Biochemist: This site on a PRD domain-containing protein from Erysipelotrichaceae mixes methionines and aromatic rings with acidic side chains. How can a nanobody cover the greasy parts while satisfying the polar ones?

The target is: MTLKAIIGIIEMSIYNILYNGDKMLKDRIEILRSAAVINDDVAQYVNKVIDTLQEYEFDESKMEMFTTHLAMAVQRIMVSGSVEQLDDSIWSEVQAFDTFNEAKKVYTNITSDTPVQIPESEEKFLLMHLCNLLQKEC

The starting nanobody is: EVQLVESGGGLVQAGGSLRLSCAASGFTFSNSYFGWYRQAPGKQRVVVASIIGETLIRYPDSVKGRFTISRDNAKNTVYLQMNSLKPEDTAVYYCAKASFGGSSKLHWGQGTQVTVSS

The two are predicted to dock like this:
């Protein structure tokens, strides 16, 4: 079984947990930590981000996906995983969404204390997800 | 591994309609970016619709009001409804997906031909 296939299975398992569960954000992070999907440093960091973002009162379902994705990305960075760079035409669209400027502010706020430096390629993907998190649902 | 497969292209007369589908095989997260792009012969690939999540949607002026992007997360499928088609809409249409998560990745489909005859 290739590494790509293993990563795909893990992503599918996380999707099923998120889609079928009504769980507290920090409870979800503890599940990932206890299953050794993320280490203690990553879990501690993401729990701090959850606390930091509490005042924004973001949609709970979006927060569940965002915090899970953040945990996975930071863990990947710590083990020197690589990512494809966003195509310039896709990155241009991300920057044109109404929520992008606020996404940059949130990004700065939550990444000041990361356990690892986030590379530019991951920053662009993270900003994309922050755009979604900031979208008003009503 | 995620693969994107476009379908629904074909030959249609001007003023007609087509619905393109982009089916994602493998696991995907619902909070991804999806986009429809097109490339006419000898031209650069350009965006015709983009969506983040379910409601954050953009269209260029050239197709606004005629094209509609939508997604069905249960089927891992994104659609492009194209109405009032014009000969200048003739192109290969590609879907793209960009995800943040366990494997932050960019995926492009292989494309589907749309030909609009006058």
């Amino acid at each position: 079984m290739t590494l790509k296939a293993i990563i795909g299975i893990i992503e599918m398992s996380i999707y099923n947990i998120l889609y079928n569960g009504d769980k507290m954000l920090k409870d979800r992070i503890e599940i990932l930590r206890s299953a050794a999907v993320i280490n203690d440093d990553v879990a501690q960091y993401v729990n701090k981000v959850i606390d930091t973002l509490q005042e924004y009162e973001f949609d709970e379902s979006k927060m569940e996906m965002f915090t899970t994705h953040l945990a996975m990305a930071v863990q990947r960075i710590m083990v020197s995983g690589s990512v494809e760079q966003l195509d310039d035409s896709i990155w241009s669209e991300v920057q044109a969404f109404d929520t992008f400027n606020e996404a940059k502010k949130v990004y700065t706020n939550i990444t000041s204390d990361t356990p690892v430096q986030i590379p530019e390629s991951e920053e662009k993907f993270l900003l994309m997800h922050l755009c979604n998190l900031l979208q008003k649902e009503c | 591994e995620v693969q994107l497969v476009e379908s629904g292209g074909g030959l249609v007369q001007a003023g007609g309609s087509l619905r393109l589908s982009c089916a994602a095989s493998g696991f995907t997260f619902s909070n991804s970016y999806f986009g429809w792009y097109r490339q006419a012969p000898g031209k650069q690939r350009v965006v015709v619709a983009s969506i983040i999540g379910e409601t954050l949607i953009r269209y260029p002026d050239s197709v606004k009001g005629r094209f509609t992007i939508s997604r069905d997360n249960a089927k891992n499928t994104v659609y492009l409804q194209m109405n009032s088609l014009k000969p200048e809409d003739t192109a290969v249409y590609y879907c793209a997906k960009a995800s943040f998560g366990g494997s932050s990745k960019l995926h492009w489909g292989q494309g589907t031909q749309v030909t609009v005859s006058s």

Structural biologist: All the structures and binding outcomes here are computational estimates, and none has been measured. Numbering is sequential along each chain, with no antibody scheme. Replacements are always in the binder, and the residues they touch are the target's.

Biochemist: What does G53L do? Gly53, in CDR2, only grazes the target's Asn132.

Structural biologist: It is computed to be favorable, and this design becomes the running best. The pose shifts, and Leu53 rests against Met65, Met128, His129 and Asn132. It probably fills a largely nonpolar space that glycine leaves empty.

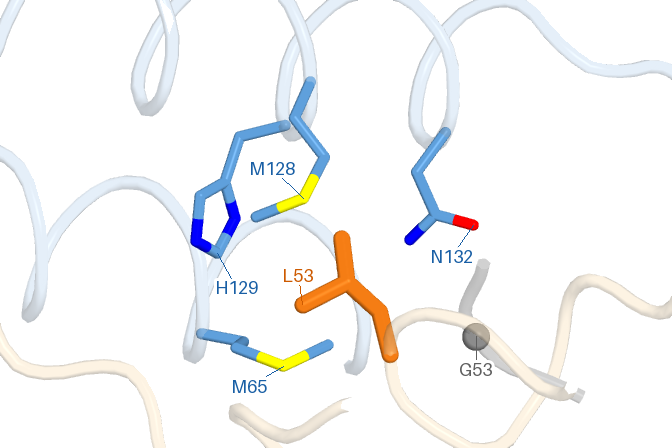
G53L beside target Met65, Met128, His129 and Asn132, with the old residue gray, the new orange and the target's blue. Only one of the repeated predictions is pictured each time, with dashes for its possible hydrogen bonds; the description keeps to bonds found in a majority of the models.

Biochemist: What about R58H with L106K? Arg58 in CDR2 lies on Ala96 and Phe97, while Leu106 in CDR3 now just brushes Asp87 and Ile90.

Structural biologist: The predicted effect is positive, so both carry forward. His58 makes little contact, but Lys106 forms a salt bridge with Asp87 and a hydrogen bond to Ser89. That pairing may explain the gain, though neither replacement is tested alone.

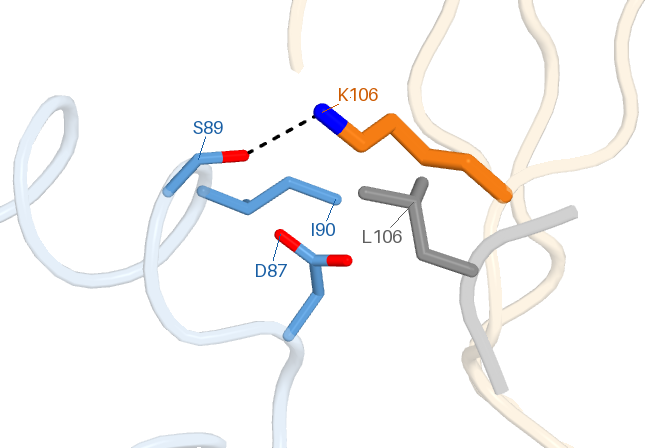
L106K with target Asp87, Ser89 and Ile90.

Biochemist: And T28A with L56I? Thr28 in CDR1 hydrogen-bonds to Asn16, and Leu56 in CDR2 touches Phe97, Cys131, Asn132 and Gln135.

Structural biologist: The pair is predicted to be strongly deleterious and is dropped. No reliable pose emerges, so contacts cannot explain it. Losing threonine's hydroxyl could matter, as could isoleucine's branching nearer the backbone.

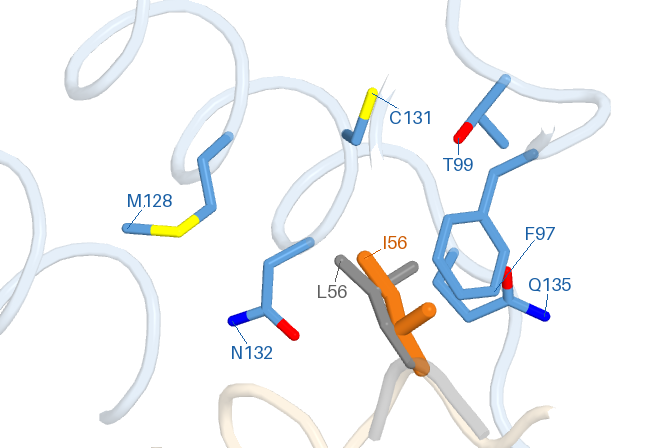
L56I laid onto the earlier pose, near target Phe97, Cys131, Asn132 and Gln135.

Biochemist: Asn31 in CDR1 touches Tyr15 and hydrogen-bonds to His129. How does N31D fare?

Structural biologist: It is predicted to be neutral, so Asn31 stays. Asp31 only skims Met65, His69 and His129. New contacts from the binder's Glu54 and Thr55 may compensate.

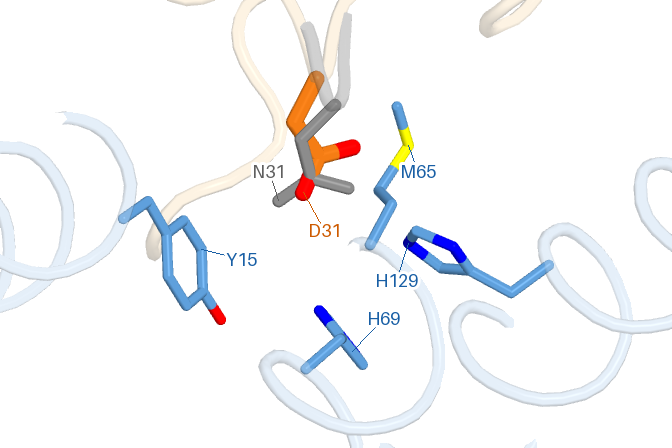
N31D among target Tyr15, Met65, His69 and His129.

Biochemist: What of F29S with H58Y? Phe29 in CDR1 has no stable partner, and His58 hardly reaches Glu93 and Phe97.

Structural biologist: This design is computed to be favorable and takes over as the running best. Ser29 lightly touches Met12 and Asn16, while Tyr58 lies against Glu93 and Phe97. The binder's Tyr37, Val47 and Ile52 also gain contacts. Removing an idle hydrophobic ring, improving the packing at 58, or both could be responsible.

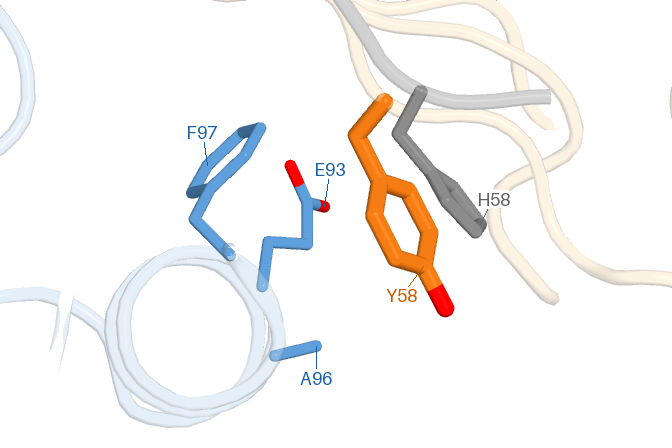
H58Y beside target Glu93, Ala96 and Phe97.

Biochemist: Take T55I with F100M. Thr55 in CDR2 touches Lys62 and hydrogen-bonds to Asn132; Phe100 in CDR3 sits among Leu86, Ile90, Phe125 and Met128.

Structural biologist: The predicted effect is strongly negative, and neither is kept. Ile55 touches Lys62, Gln135 and Glu137 but loses the hydrogen bond, and Met100 retains only Leu86 and Met128. A flexible chain may fill this patch less well than a ring, though either replacement could be at fault.

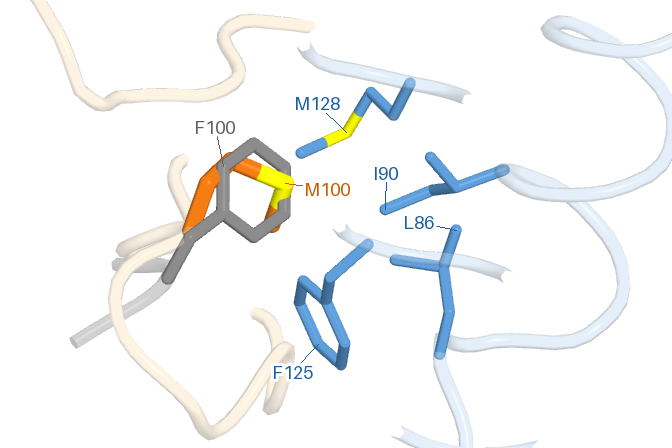
F100M among target Leu86, Ile90, Phe125 and Met128.

Biochemist: And S29F with L56K? Ser29 grazes Met12 and Asn16, and Leu56 still meets Phe97, Cys131, Asn132 and Gln135.

Structural biologist: Together they are computed to be highly unfavorable and are discarded. Phe29 finds no lasting contact. Lys56 gains a salt bridge to Asp98 and a hydrogen bond to Gln135, but leaves Cys131 and Asn132. Polar bonds may not repay the lost packing, although Phe29 could contribute.

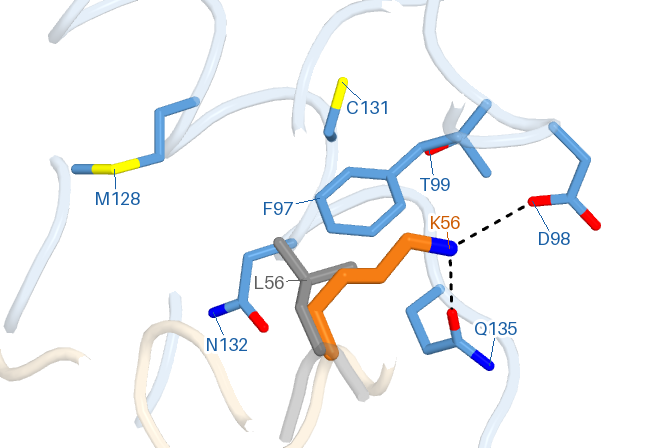
L56K near target Phe97, Asp98, Cys131, Asn132 and Gln135.

Biochemist: What does S29E do at that same spot near Met12 and Asn16?

Structural biologist: The predicted effect is negligible, and Ser29 remains. Glu29 touches both just as lightly, so its charge probably has little to act on.

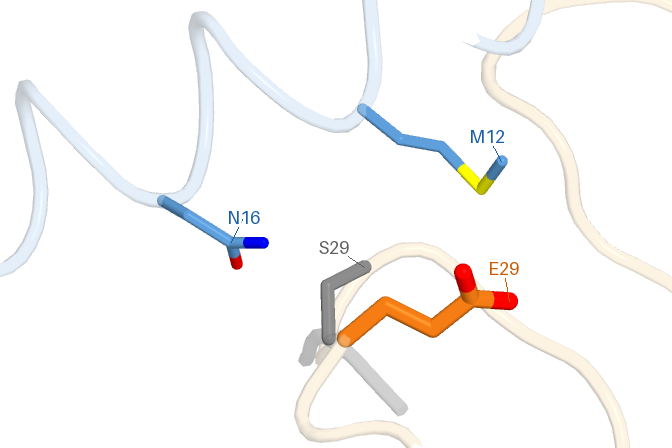
S29E with target Met12 and Asn16.

Biochemist: Ser99 in CDR3 rests on Met12. What follows from S99G?

Structural biologist: It is predicted to be neutral and is not adopted. Gly99 has no consistent partner, suggesting that the Met12 contact is worth little.

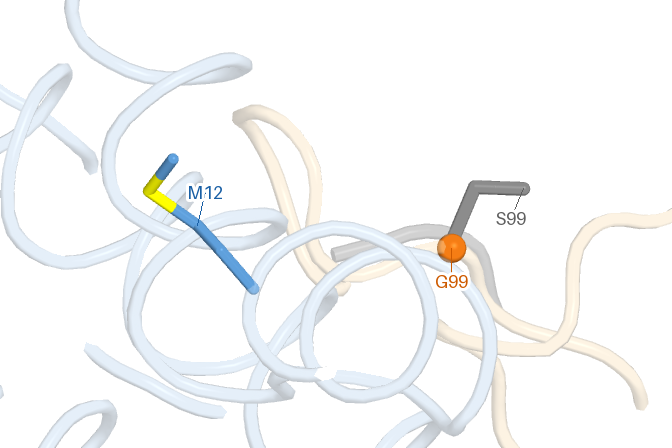
S99G beside target Met12.

Biochemist: And F27M, where the CDR1 ring leans on Asn16?

Structural biologist: That is computed to make little difference, so Phe27 stays. Met27 loses the contact, which appears dispensable.

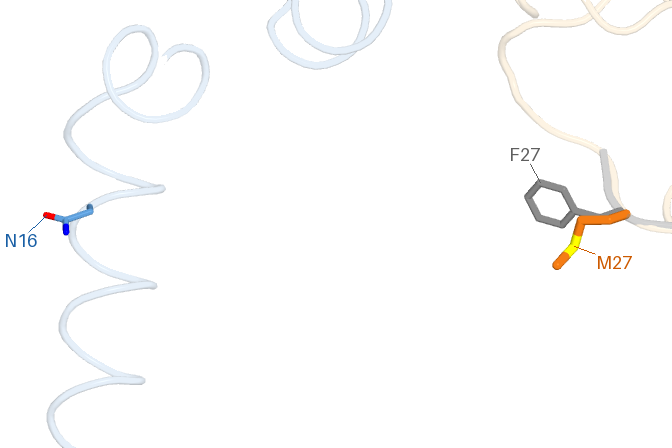
F27M beside target Asn16.

Biochemist: Tyr33 in CDR1 touches Ile90 and Glu93, hydrogen-bonding to the latter. What happens with Y33R?

Structural biologist: It is predicted to be severely deleterious, so Tyr33 is retained. Arg33 still touches Ile90 and forms a salt bridge with Glu93, but the pose shifts and contacts with the target's Tyr15, Asn16 and Ser89 are lost. Tyrosine's rigid ring and hydroxyl probably position the binder in a way that charge cannot.

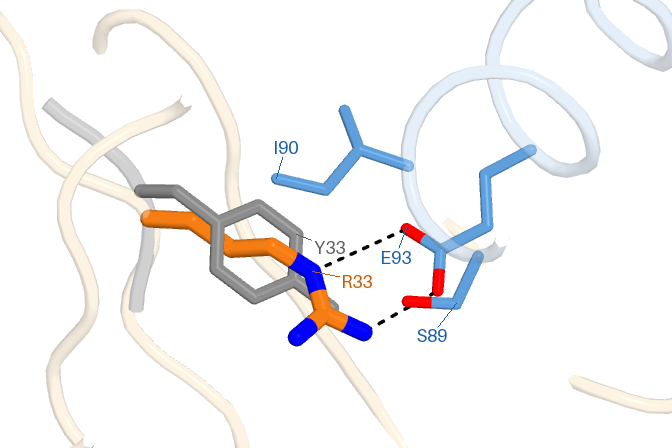
Y33R with target Ser89, Ile90 and Glu93.

Biochemist: How about S29F with L53G? Ser29 skims Met12 and Asn16, while Leu53 contacts Met65, Met128, His129 and Asn132.

Structural biologist: The predicted effect is large and negative; the running best stands. Phe29 again lacks a partner, and Gly53 scarcely reaches Asn132. Emptying leucine's space is a likely cause, though this design does not isolate it.

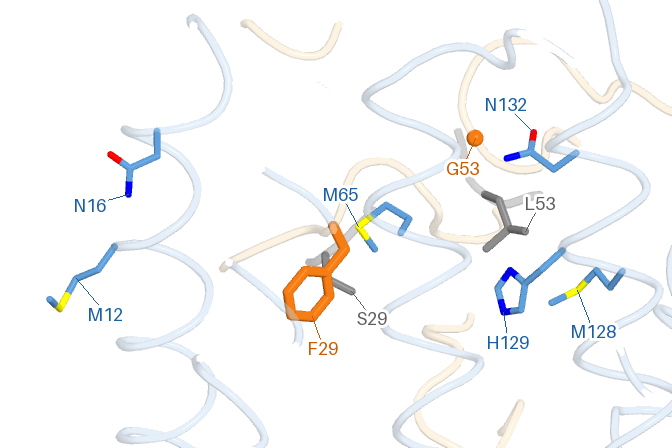
L53G and S29F with target Met12, Asn16, Met65, Met128, His129 and Asn132.

Biochemist: And S30M with T55D? Ser30 in CDR1 brushes Tyr19 and Met65, and Thr55 engages Lys62 and Asn132.

Structural biologist: The pair is computed to be neutral and is not carried forward. Met30 only grazes Met65. Asp55 forms a salt bridge with Lys62, perhaps offsetting the lost hydrogen bond to Asn132.

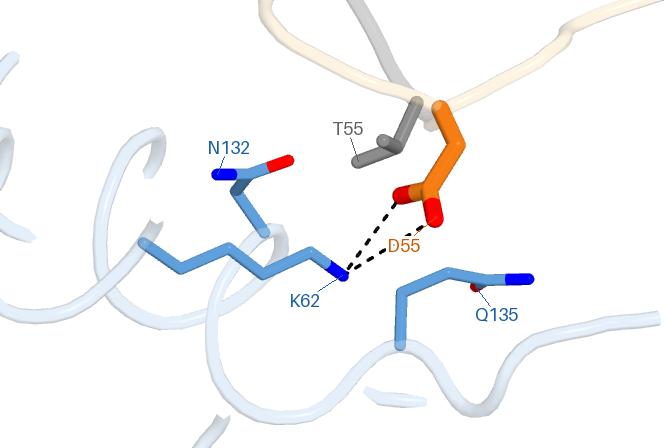
T55D near target Lys62, Asn132 and Gln135.

Biochemist: Consider Y33L with L56D. Tyr33 meets Ile90 and Glu93, and Leu56 the patch around Phe97 and Cys131.

Structural biologist: This design is computed to be very unfavorable and is set aside. Its pose is too uncertain to give contacts. Leucine cannot hydrogen-bond to Glu93, and burying aspartate is costly, but both explanations are conjecture.

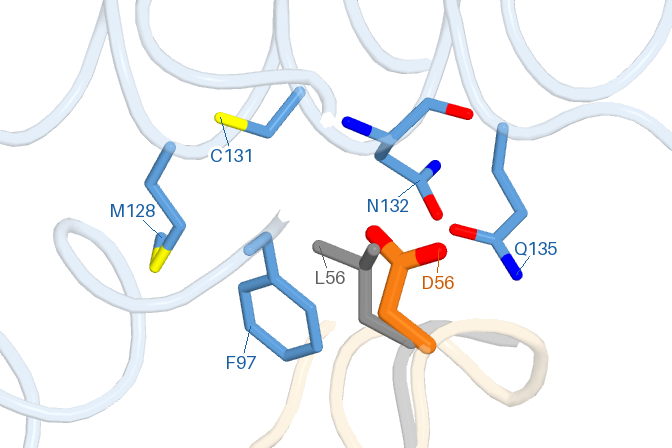
L56D laid onto the earlier pose, near target Phe97, Met128, Cys131, Asn132 and Gln135.

Biochemist: What about L53G with Y58N? Leu53 sits by Met65, Met128, His129 and Asn132, and Tyr58 on Glu93 and Phe97.

Structural biologist: A strongly negative effect is predicted, so neither is kept. Gly53 holds no stable contact, and Asn58 keeps only Phe97. Lost packing at either position could be the reason.

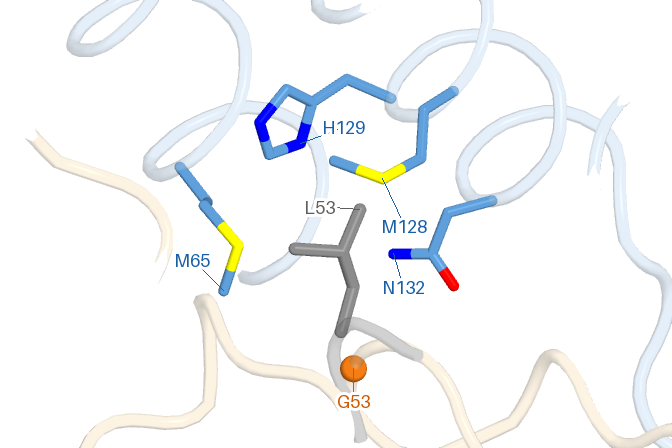
L53G among target Met65, Met128, His129 and Asn132.

Biochemist: And S30F with F100Y? Ser30 lies near Tyr19 and Met65, and Phe100 against Leu86, Ile90, Phe125 and Met128.

Structural biologist: The combination is predicted to be deleterious and is dropped. Phe30 has no settled partner, and Tyr100 loses Ile90. A hydroxyl may suit this nonpolar patch poorly, but Phe30's share is unknown.

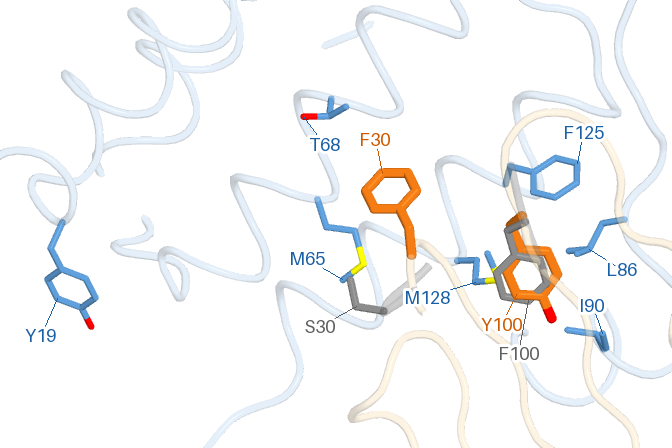
F100Y and S30F with target Tyr19, Met65, Leu86, Ile90, Phe125 and Met128.

Biochemist: What does Y58N do alone, given tyrosine's contacts with Glu93 and Phe97?

Structural biologist: It is predicted to be neutral, and Tyr58 stays. Asn58 still touches Phe97, so the ring seems unnecessary. That points to L53G as the main cost when the two are combined.

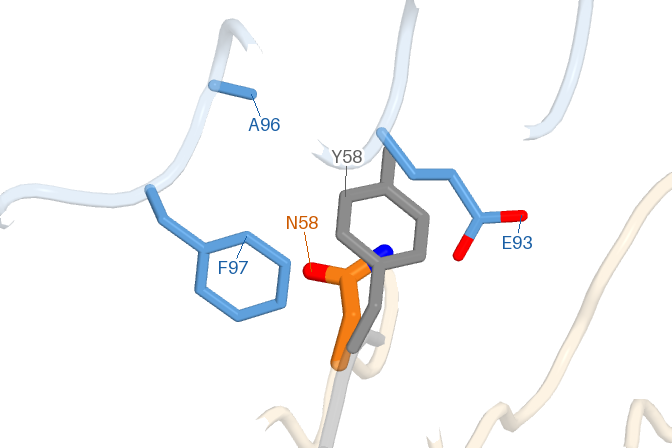
Y58N beside target Glu93, Ala96 and Phe97.

Biochemist: And Y33S with I52N? Tyr33 contacts Ile90 and Glu93, while Ile52 in CDR2 touches Phe97 and Met128.

Structural biologist: They are computed to be strongly unfavorable and are not kept. No trustworthy pose is available to show why. Both put a small polar group where a more hydrophobic one sits, so either may remove needed packing.

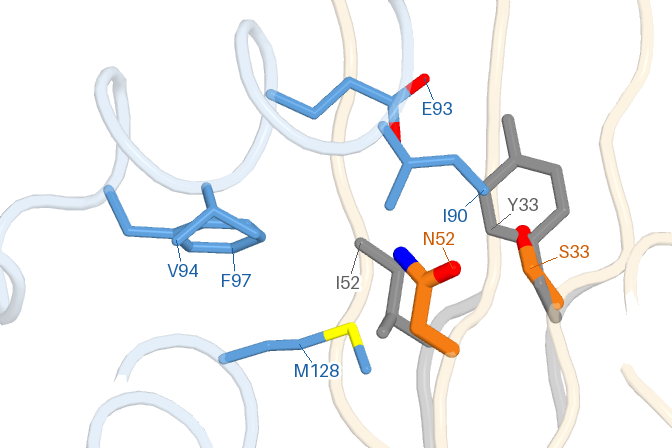
I52N and Y33S with target Ile90, Glu93, Val94, Phe97 and Met128.

Biochemist: Which design comes out best overall?

Structural biologist: The one carrying F29S, G53L, R58Y (by way of histidine) and L106K. It is predicted to bind far better than the start, with a confidently modelled interface.

Its sequence is: EVQLVESGGGLVQAGGSLRLSCAASGFTSSNSYFGWYRQAPGKQRVVVASIILETLIYYPDSVKGRFTISRDNAKNTVYLQMNSLKPEDTAVYYCAKASFGGSSKKHWGQGTQVTVSS

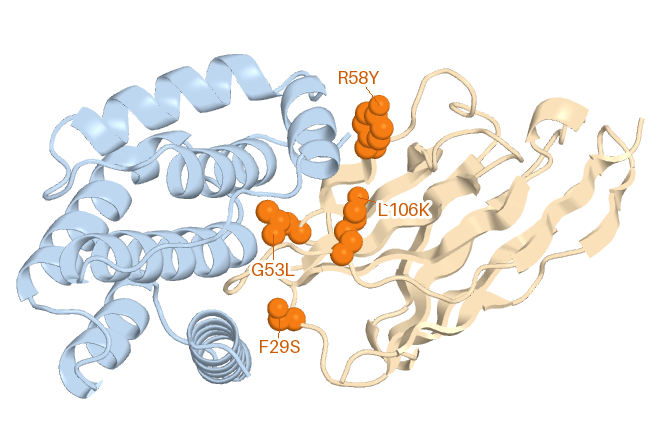
The whole final complex, with the target pale blue, the binder pale orange and side chains that differ from the start as orange spheres.

Biochemist: So what does this target want from a binder?

Structural biologist: The predictions favor close hydrophobic packing bordered by polar partners. The clearest cases are the binder's Leu53, against the target's Met65 and Met128, and its Tyr33, which covers Ile90 and hydrogen-bonds to Glu93. Paired replacements suggest, less firmly, keeping Ile52 and Leu56 around the target's Phe97, Phe100 in the patch by Leu86 and Phe125, and Lys106 opposite Asp87.

Binder positions 27, 30, 31, 55, 58 and 99 tolerate at least some change, and 29 accepts serine or glutamate. The predictions argue against glycine at 53, arginine at 33 and, tentatively, charge at 56 or phenylalanine at 29. They do not favor giving up a well-packed side chain just to gain a salt bridge.